# Fitting a nanobody to the helix and strand of a TusA-related sulfurtransferase

This site on a TusA-related sulfurtransferase from Rhodospirillales mixes greasy and polar chemistry. A helix and a neighbouring strand present aliphatic side chains among acids, a histidine and exposed backbone. A binder has to cover the hydrocarbon without burying polar groups unpaired.

Target sequence: MNHDKPDQSQADYFLDITSDVCPMTYVRTRLLLEQMIPGQIAEIRLMGAEPLANVPIAVHDAGHEVLDLAPEPDSGADGPHRLTVRRGNSA

Starting nanobody: EVQLVESGGGLVQPGGSLRLSCTASGMIFRIILTGWYRQAPGNQRELAATITGDGVPAYADSVKGRFTISRDKNTVYLQMNSLKPEDTAVYYCHLLAPDSGGRNSIYWGQGTQVTVSS

The two are predicted to dock like this:
């Protein structure tokens, strides 16, 4: 499924997994990263305790670089976050 | 090199409390994510609690209302109340933060055993 690209995105790709549940949160993220060229940047919108903790760890363990994780500016404490990832060379 | 030092584990009866702590040594410029995972024998490592650099906590459903995560500078704490035998596990502190070269990396503690048994 194609996801919205934000107007202000500096990323090469955007993926919204806020409606997914484990394991699809990581599966969709991994599939996106595998299609990217090393060095390209993905911005991943995610929400919920388990994706927020697990997805950054999983992408790092797969050889990608976590550049940032921050809450969206107008969200509450449990609201969406943006995870920024650089596609690694060995993934 | 960042190293994580965990403490506070031990043996406790059901209904008891423990407080885990984890202190990051070394220079830490920005913490992105830190918290606790746990692993019982024969199981995969699972989330217990995390807190973002902005102070947003997140909890696994199995511990909500009983565990509280907090952070003071380079130390993260896990207050564990109303402990159950099912909470028995090795608890691992983790940290997502820049290394000496400025690249964000994940660091893991060596783990501390928590045993809840009568």
């Amino acid at each position: 499924m194609n996801h919205d690209k934000p107007d202000q995105s500096q990323a090469d790709y955007f993926l919204d997994i806020t409606s997914d549940v484990c394991p699809m949160t990581y599966v969709r993220t991994r599939l996106l990263l595998e299609q990217m060229i090393p060095g390209q940047i993905a911005e991943i919108r995610l929400m919920g305790a388990e994706p927020l903790a697990n997805v950054p760890i999983a992408v790092h363990d797969a050889g990608h670089e976590v550049l940032d994780l921050a809450p969206e500016p107008d969200s509450g404490a449990d609201g969406p976050h943006r995870l920024t990832v650089r596609r690694g060379n060995s993934a | 090199e960042v190293q994580l030092v965990e403490s506070g584990g031990g043996l406790v009866q059901p209904g008891g409390s423990l407080r885990l702590s984890c202190t990051a040594s070394g220079m830490i410029f920005r913490i992105i994510l830190t918290g606790w995972y746990r692993q019982a024998p024969g199981n995969q490592r699972e989330l217990a609690a995390t807190i973002t650099g902005d102070g947003v906590p997140a909890y696994a459903d199995s511990v909500k209302g009983r565990f509280t995560i907090s952070r003071d500078k380079n130390t993260v704490y896990l207050q564990m109340n109303s402990l159950k035998p099912e909470d028995t596990a090795v608890y691992y502190c983790h940290l997502l933060a820049p290394d000496s070269g400025g690249r964000n990396s994940i660091y893991w503690g060596q783990g501390t055993q928590v045993t809840v048994s009568s």

All structures and binding effects described here are computed, and none has been measured. Numbering runs sequentially along each chain rather than following an antibody scheme. Every mutation is in the nanobody, and each step is compared with the parent, the best design so far.

## Step 1: I32G/L96Y/I106H

In the nanobody's CDR3, Leu96 packs against target Val66, and Ile106 against Ile57 and His60 of the target helix. Ile32 in CDR1 grazes the target strand.

Predicted affinity decreases sharply. No reliable pose emerges, so there are no new contacts to read. Losing three aliphatic side chains at once may strip too much from the hydrophobic face.

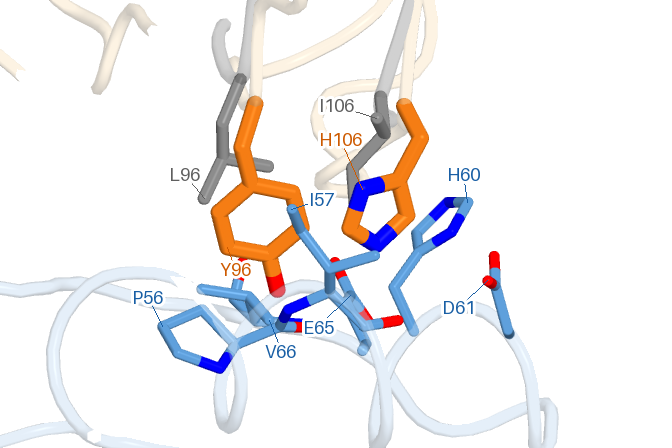
I106H and L96Y laid onto the parent's pose near target Ile57, His60 and Val66, with old side chains gray, new ones orange and target residues blue. In every panel, a dashed line is a polar contact in that particular model; the discussion ignores those that don't recur across predictions.

## Step 2: P98V/N104S/I106L

All three positions lie in CDR3. Pro98 has no stable contact, Asn104 hydrogen-bonds to the backbone of target Val66 and Leu67, and Ile106 rests on target Ile57 and His60.

Computed binding goes up greatly, making this the new parent. Ser104 hydrogen-bonds to target His60, Glu65 and the Val66 backbone. Leu106 keeps isoleucine's partners, Val98 skims the strand, and the unchanged Leu96 gains target Pro56 and His60. The short serine may let the loop settle between helix and strand, though its contribution is not isolated.

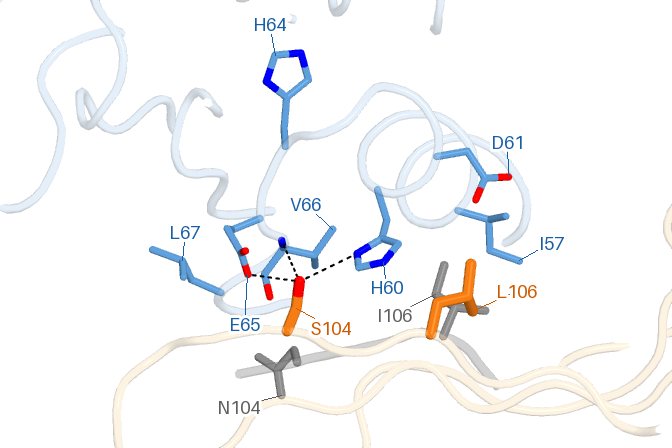
N104S and I106L with target Ile57, His60, Glu65 and Val66.

## Step 3: V98P/S104Y/L106F

Val98 lightly touches the target strand, Ser104 links target His60 and Glu65, and Leu106 covers target Ile57 and His60.

The result is a large decrease in predicted affinity, with no dependable pose. Tyrosine is unlikely to reproduce serine's close hydrogen bonds, and two new rings may crowd the loop.

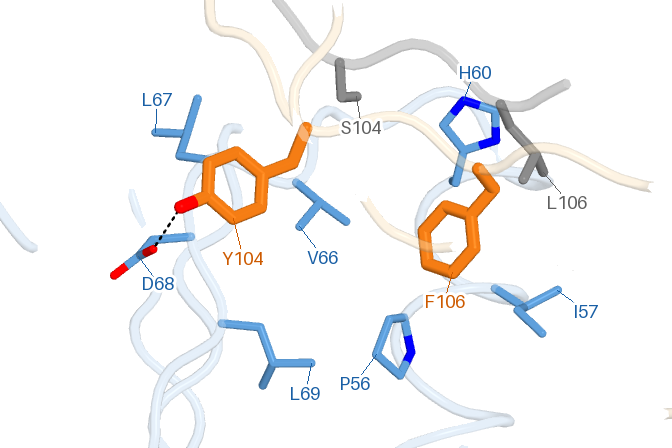
S104Y and L106F with target Ile57, His60 and Val66.

## Step 4: A58T/S105G/L106Y

Ala58 in CDR2 sits against target Ala49. In CDR3, Ser105 brushes target His60, while Leu106 lies on that histidine and target Ile57.

Computed binding goes down steeply, and the pose is again uncertain. A bulky ring beside a flexible glycine could unsettle CDR3, but no contacts are available to test that idea.

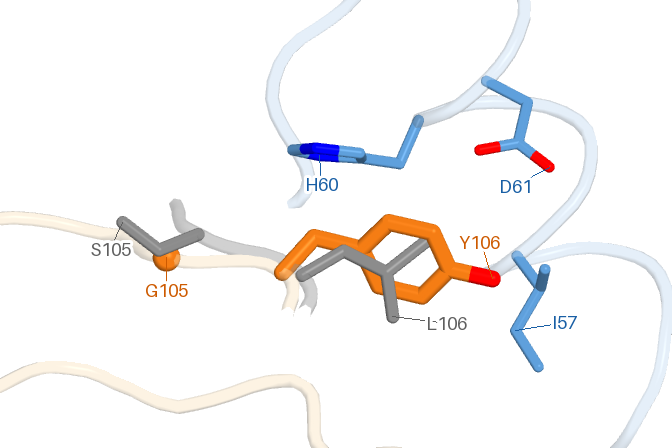
L106Y and S105G laid onto the parent's pose near target Ile57, His60 and Asp61.

## Step 5: I32H/L106Q

Ile32 now packs against target Asp68 and Leu69, and Leu106 against target Ile57 and His60.

Predicted affinity decreases substantially. His32 shifts to target Val66, while Gln106 keeps leucine's partners and adds hydrogen bonds to target His60 and Asp61. These bonds may not repay the cost of taking polar groups out of water and giving up aliphatic packing.

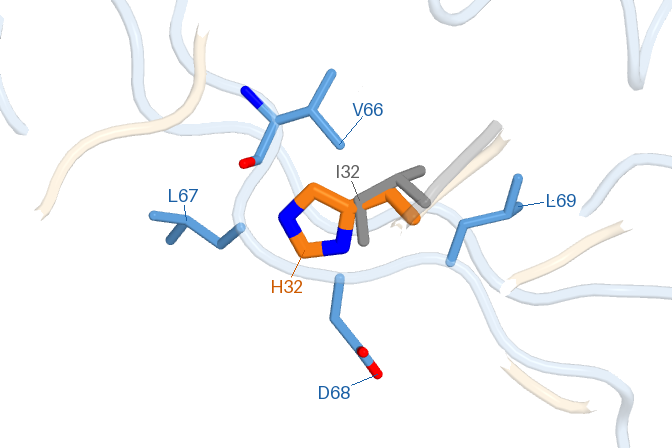
I32H with target Val66, Asp68 and Leu69.

## Step 6: L33Q/L106Y

Both leucines face the target helix: Leu33 in CDR1 meets Ala53, Pro56 and Ile57, and Leu106 meets Ile57 and His60.

Computed binding goes down by a wide margin. Gln33 trades its packing for a hydrogen bond to the target Leu52 backbone. Tyr106 retains the old partners, but nanobody Leu96 loses the helix and Asp54 leaves target Pro71. An amide is probably a poor cover for this nonpolar patch.

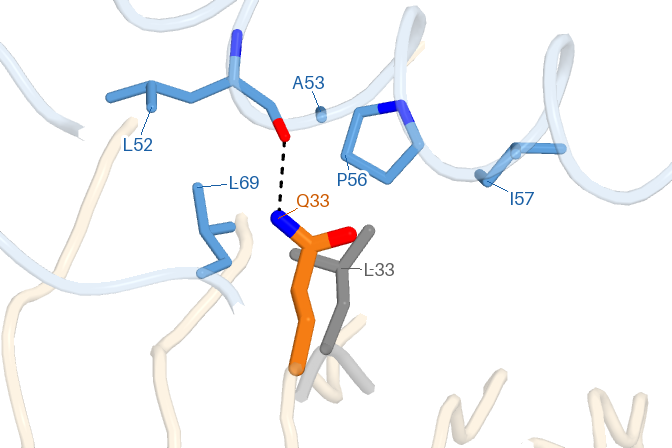
L33Q with target Leu52, Ala53, Pro56 and Ile57.

## Step 7: L33M/D54S

Leu33 covers target Ala53, Pro56 and Ile57. The nanobody's Asp54, in CDR2, packs on target Pro71 and hydrogen-bonds to target His81.

Predicted affinity increases, and both mutations are carried forward. Met33 keeps leucine's partners, Ser54 only grazes Pro71, and framework Leu47 picks up target Glu50. Flexible methionine may fit the helix better, or shedding a charge may help; either way, the His81 bond appears dispensable.

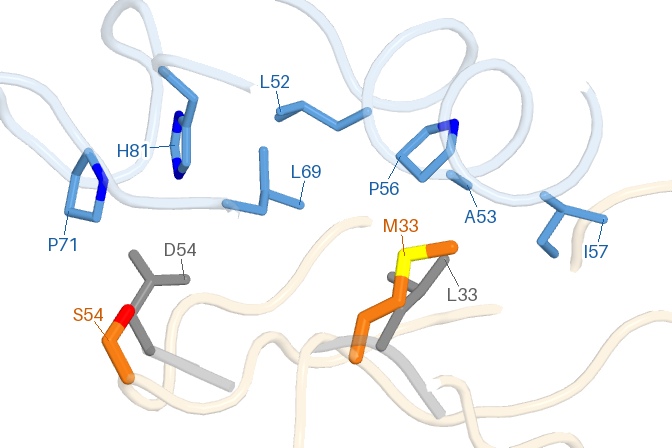
L33M and D54S with target Ala53, Pro56, Ile57, Pro71 and His81.

## Step 8: G102R/S105A

In CDR3, the backbone of Gly102 hydrogen-bonds to target Arg86, and Ser105 just reaches target His60.

A large decrease in predicted affinity follows. Arg102 loses the backbone bond and merely skims target Glu65, while Ala105 stays marginal. Nanobody Ser104 also loses a hydrogen bond to Glu65. Repulsion from Arg86 could be displacing the loop, although the alanine may contribute.

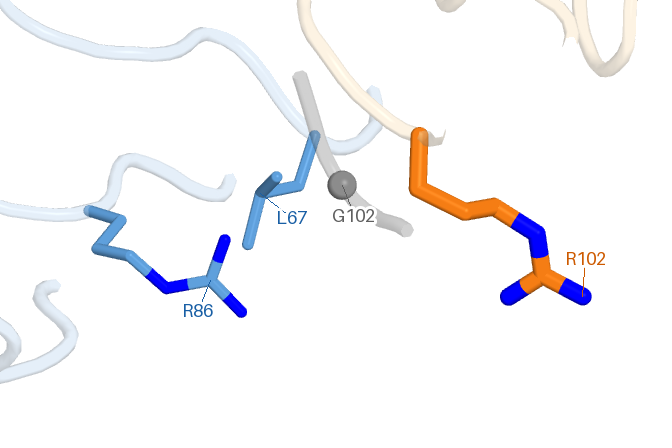
G102R with target Leu67 and Arg86.

## Step 9: R30K/L106P

Arg30 in CDR1 forms a salt bridge with target Asp68 and a hydrogen bond to the target Leu67 backbone. Leu106 spans target Ile57 and His60.

Computed binding goes down heavily. Lys30 preserves the salt bridge but not the backbone bond, and Pro106 keeps only His60. The bonds from nanobody Tyr37 to target Asn54 and from Gly102 to target Arg86 also disappear. Lysine lacks arginine's broad donor group and proline lacks leucine's reach, so either could be responsible.

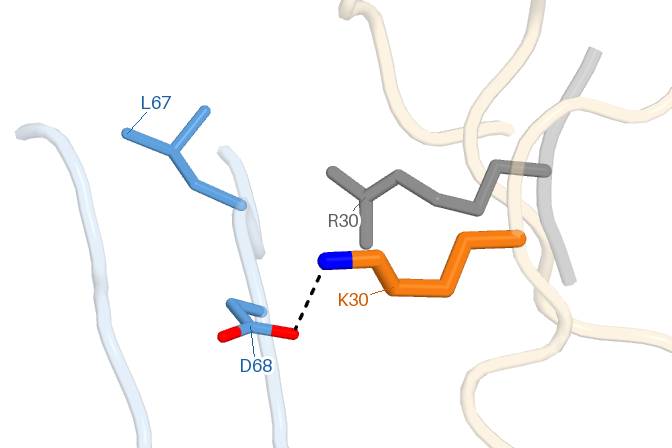
R30K with target Leu67 and Asp68.

## Step 10: R30L/L96D/S104M

Arg30 holds target Leu67 and Asp68, Leu96 packs on target Pro56, His60 and Val66, and Ser104 bonds to target His60, Glu65 and Val66.

Predicted affinity decreases, and the nanobody adopts a different pose. Leu30 meets target Gln35, Asp96 pairs with target Arg28, and Met104 lies against target Phe14, Leu15, Arg28 and Leu32. Swapping polar for greasy and greasy for charged probably destroys the match to the original site.

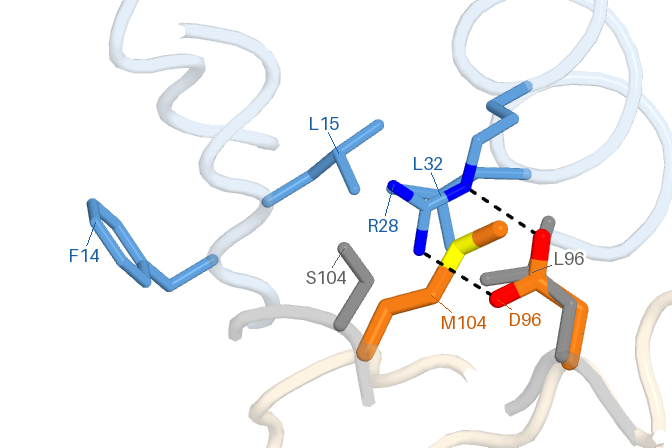
S104M and L96D with target Phe14, Leu15, Arg28 and Leu32, the parent being laid onto the new pose.

## Step 11: A58I/R103K

Ala58 in CDR2 touches target Ala49, and Arg103 in CDR3 has only slight contact with target Glu65.

Computed binding goes up, and this variant becomes the parent. Ile58 reaches target Leu52 as well as Ala49, whereas Lys103 remains peripheral. Nanobody Ile32 gains target Val66, and Leu47 releases target Glu50. Extra hydrophobic coverage of the helix is a plausible cause, though the two mutations are not separated.

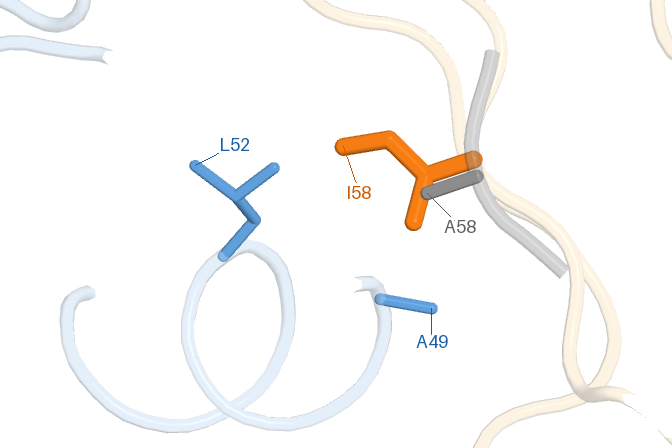
A58I with target Ala49 and Leu52.

## Step 12: V56Y/L96G

Val56 in CDR2 rests on target Ala77. Leu96 bridges helix and strand through target Pro56, His60 and Val66.

Predicted affinity decreases markedly. Tyr56 spreads over target Leu52, Ala77, Asp78 and His81 and bonds to the Ala77 backbone. Gly96, however, makes no lasting contact, and nanobody Gly102 and Ser104 both lose interactions. A hole at the centre probably outweighs any gain at the rim.

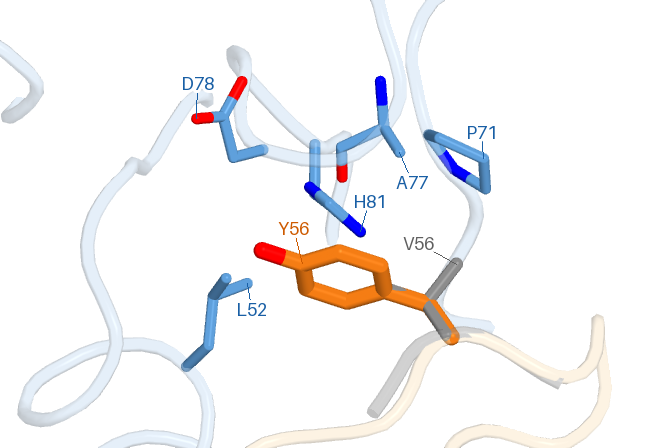
V56Y with target Leu52, Ala77, Asp78 and His81.

## Step 13: S105A/L106V

Ser105 skims target His60. Leu106 packs on target Ile57 and His60, and its backbone hydrogen-bonds to that histidine.

Computed binding goes down sharply. Ala105 still skims His60, while Val106 keeps only its packing there. Nanobody Leu96 loses His60, and Gly102 loses target Arg86. Valine seems too short to reach Ile57, but S105A, also present in step 8, cannot be cleared.

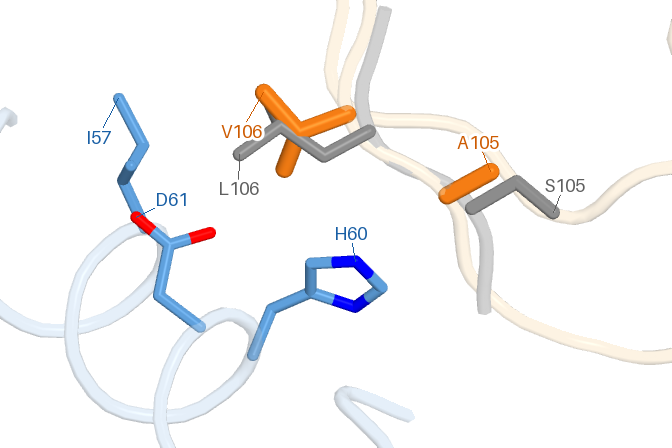
L106V and S105A with target Ile57, His60 and Asp61.

## Step 14: M33W/S105R

Met33 lies against target Ala53, Pro56 and Leu69 in this parent, and Ser105 is at the edge of target His60.

The decrease in predicted affinity is large. Trp33 covers target Leu52, Ala53, Pro56 and Ile57, while Arg105 finds no new partner. Nanobody Leu96 loses Pro56, and the bonds to target Asn54 and Arg86 go. The rigid indole may wedge the surfaces apart.

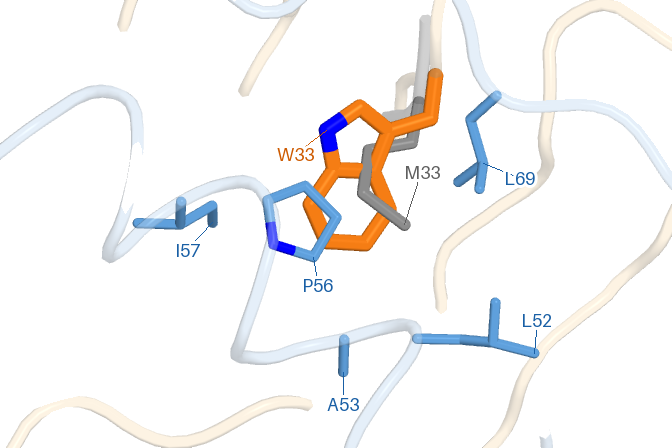
M33W with target Leu52, Ala53, Pro56, Ile57 and Leu69.

## Step 15: L96I/V98S/L106I

Leu96 contacts target Pro56, His60 and Val66, and Val98 now packs on target Leu67. Leu106 holds target Ile57 and His60.

Predicted affinity decreases greatly. Ile96 retains only Val66, Ser98 loses contact, and Ile106 keeps its packing without the backbone bond. Nanobody Ser104 also lets go of His60, and scattered gains in CDR1 and CDR2 do not compensate. Shape appears to matter, since isoleucine branches closer to the backbone than leucine does.

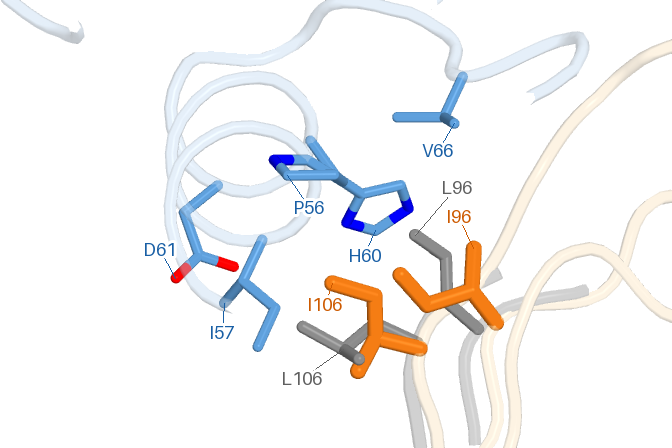
L106I and L96I with target Pro56, Ile57, His60 and Val66.

## Step 16: S54D/L96H

Nanobody Ser54 grazes target Pro71, while Leu96 sits among target Pro56, His60 and Val66.

Computed binding goes down a long way. The restored Asp54 packs on Pro71, and His96 keeps Pro56 and Val66 but loses His60. Nanobody Arg30, Met33 and Tyr37 each lose a contact too. A polar ring probably suits this central position poorly, and the returning charge may add to the cost.

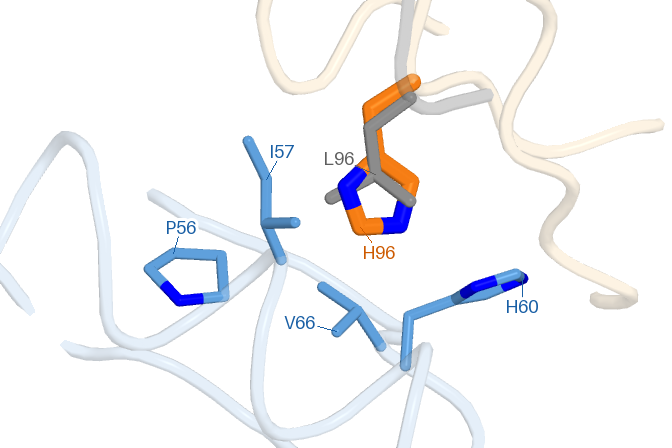
L96H with target Pro56, His60 and Val66.

## Step 17: T50G/S54N/G102D

In CDR2, Thr50 and Ser54 lightly touch target Ala53 and Pro71, respectively. The Gly102 backbone bonds to target Arg86.

Predicted affinity is essentially unchanged, so the parent stays. Gly50 loses contact, nanobody Asn54 packs on Pro71, and Asp102 forms a salt bridge with Arg86 while touching target Leu67. Met33 loses target Pro56. The new ion pair may simply substitute for the old bond, or gains and losses may cancel.

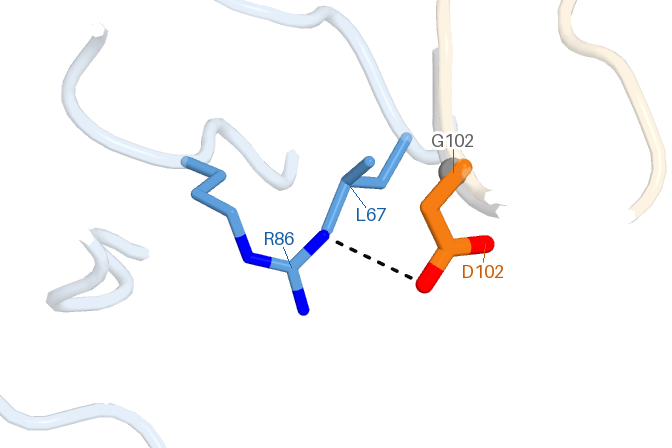
G102D with target Leu67 and Arg86.

## Step 18: G102L/L106R

Gly102 bonds through its backbone to target Arg86, and Leu106 holds target Ile57 and His60.

Computed binding stays about level, and the parent is retained. Leu102 preserves the backbone bond, so glycine is not required there. Arg106 packs on Ile57 and His60 and adds a salt bridge to target Asp61, its long stem perhaps standing in for leucine. Framework Tyr37 loses target Ala53, Asn54 and Ile57, which may offset the gain.

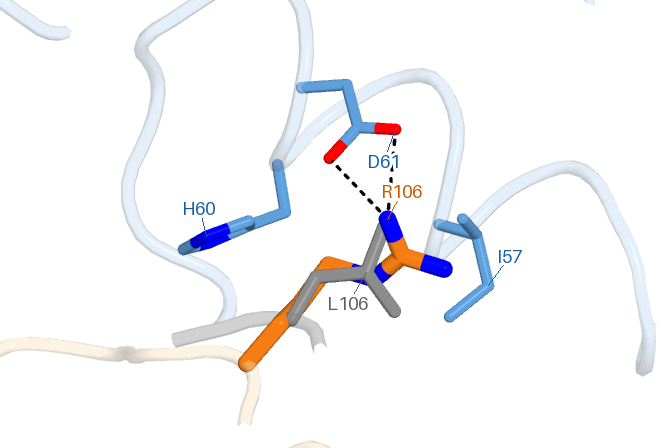
L106R with target Ile57, His60 and Asp61.

## What this target wants from a binder

The best design comes from step 11 and carries L33M/D54S/A58I/P98V/R103K/N104S/I106L. Its predicted affinity is far above that of the start, and its interface is modelled with confidence.

Final nanobody: EVQLVESGGGLVQPGGSLRLSCTASGMIFRIIMTGWYRQAPGNQRELAATITGSGVPIYADSVKGRFTISRDKNTVYLQMNSLKPEDTAVYYCHLLAVDSGGKSSLYWGQGTQVTVSS

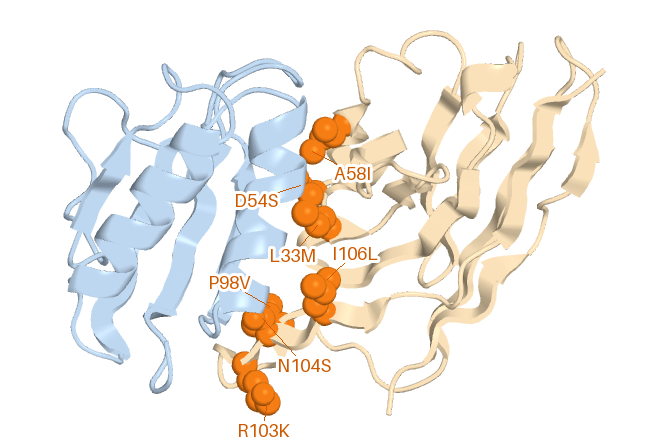
The whole final complex, with the target pale blue, the nanobody pale orange and side chains that differ from the start as orange spheres.

The predictions favor aliphatic coverage of the target helix and strand. Nanobody Leu96 spans target Pro56, His60 and Val66, and every variant replacing it has lower computed binding. Met33 covers target Ala53 and Pro56, Ile58 reaches target Ala49 and Leu52, and Val98 meets target Leu67. Leu106 covers target Ile57 and His60, where arginine reaching target Asp61 may be an alternative. Framework Tyr37, Leu47 and Trp108 also line the helix but are never varied.

The favored polar groups are a small Ser104 bonding to target His60, Glu65 and the Val66 backbone, and Arg30 holding target Asp68 and the Leu67 backbone. Position 102 can engage target Arg86 through its backbone or an acid, and position 54 appears to accept serine or asparagine.

The predictions disfavor variants with rings at 33, 96, 104 or 106, shortened side chains at 96 or 106, glutamine at 33 or 106, or arginine at 102. Because mutations always come in groups, these preferences are inferences. Across the series, added contacts seldom raise predicted affinity when the central packing is disturbed.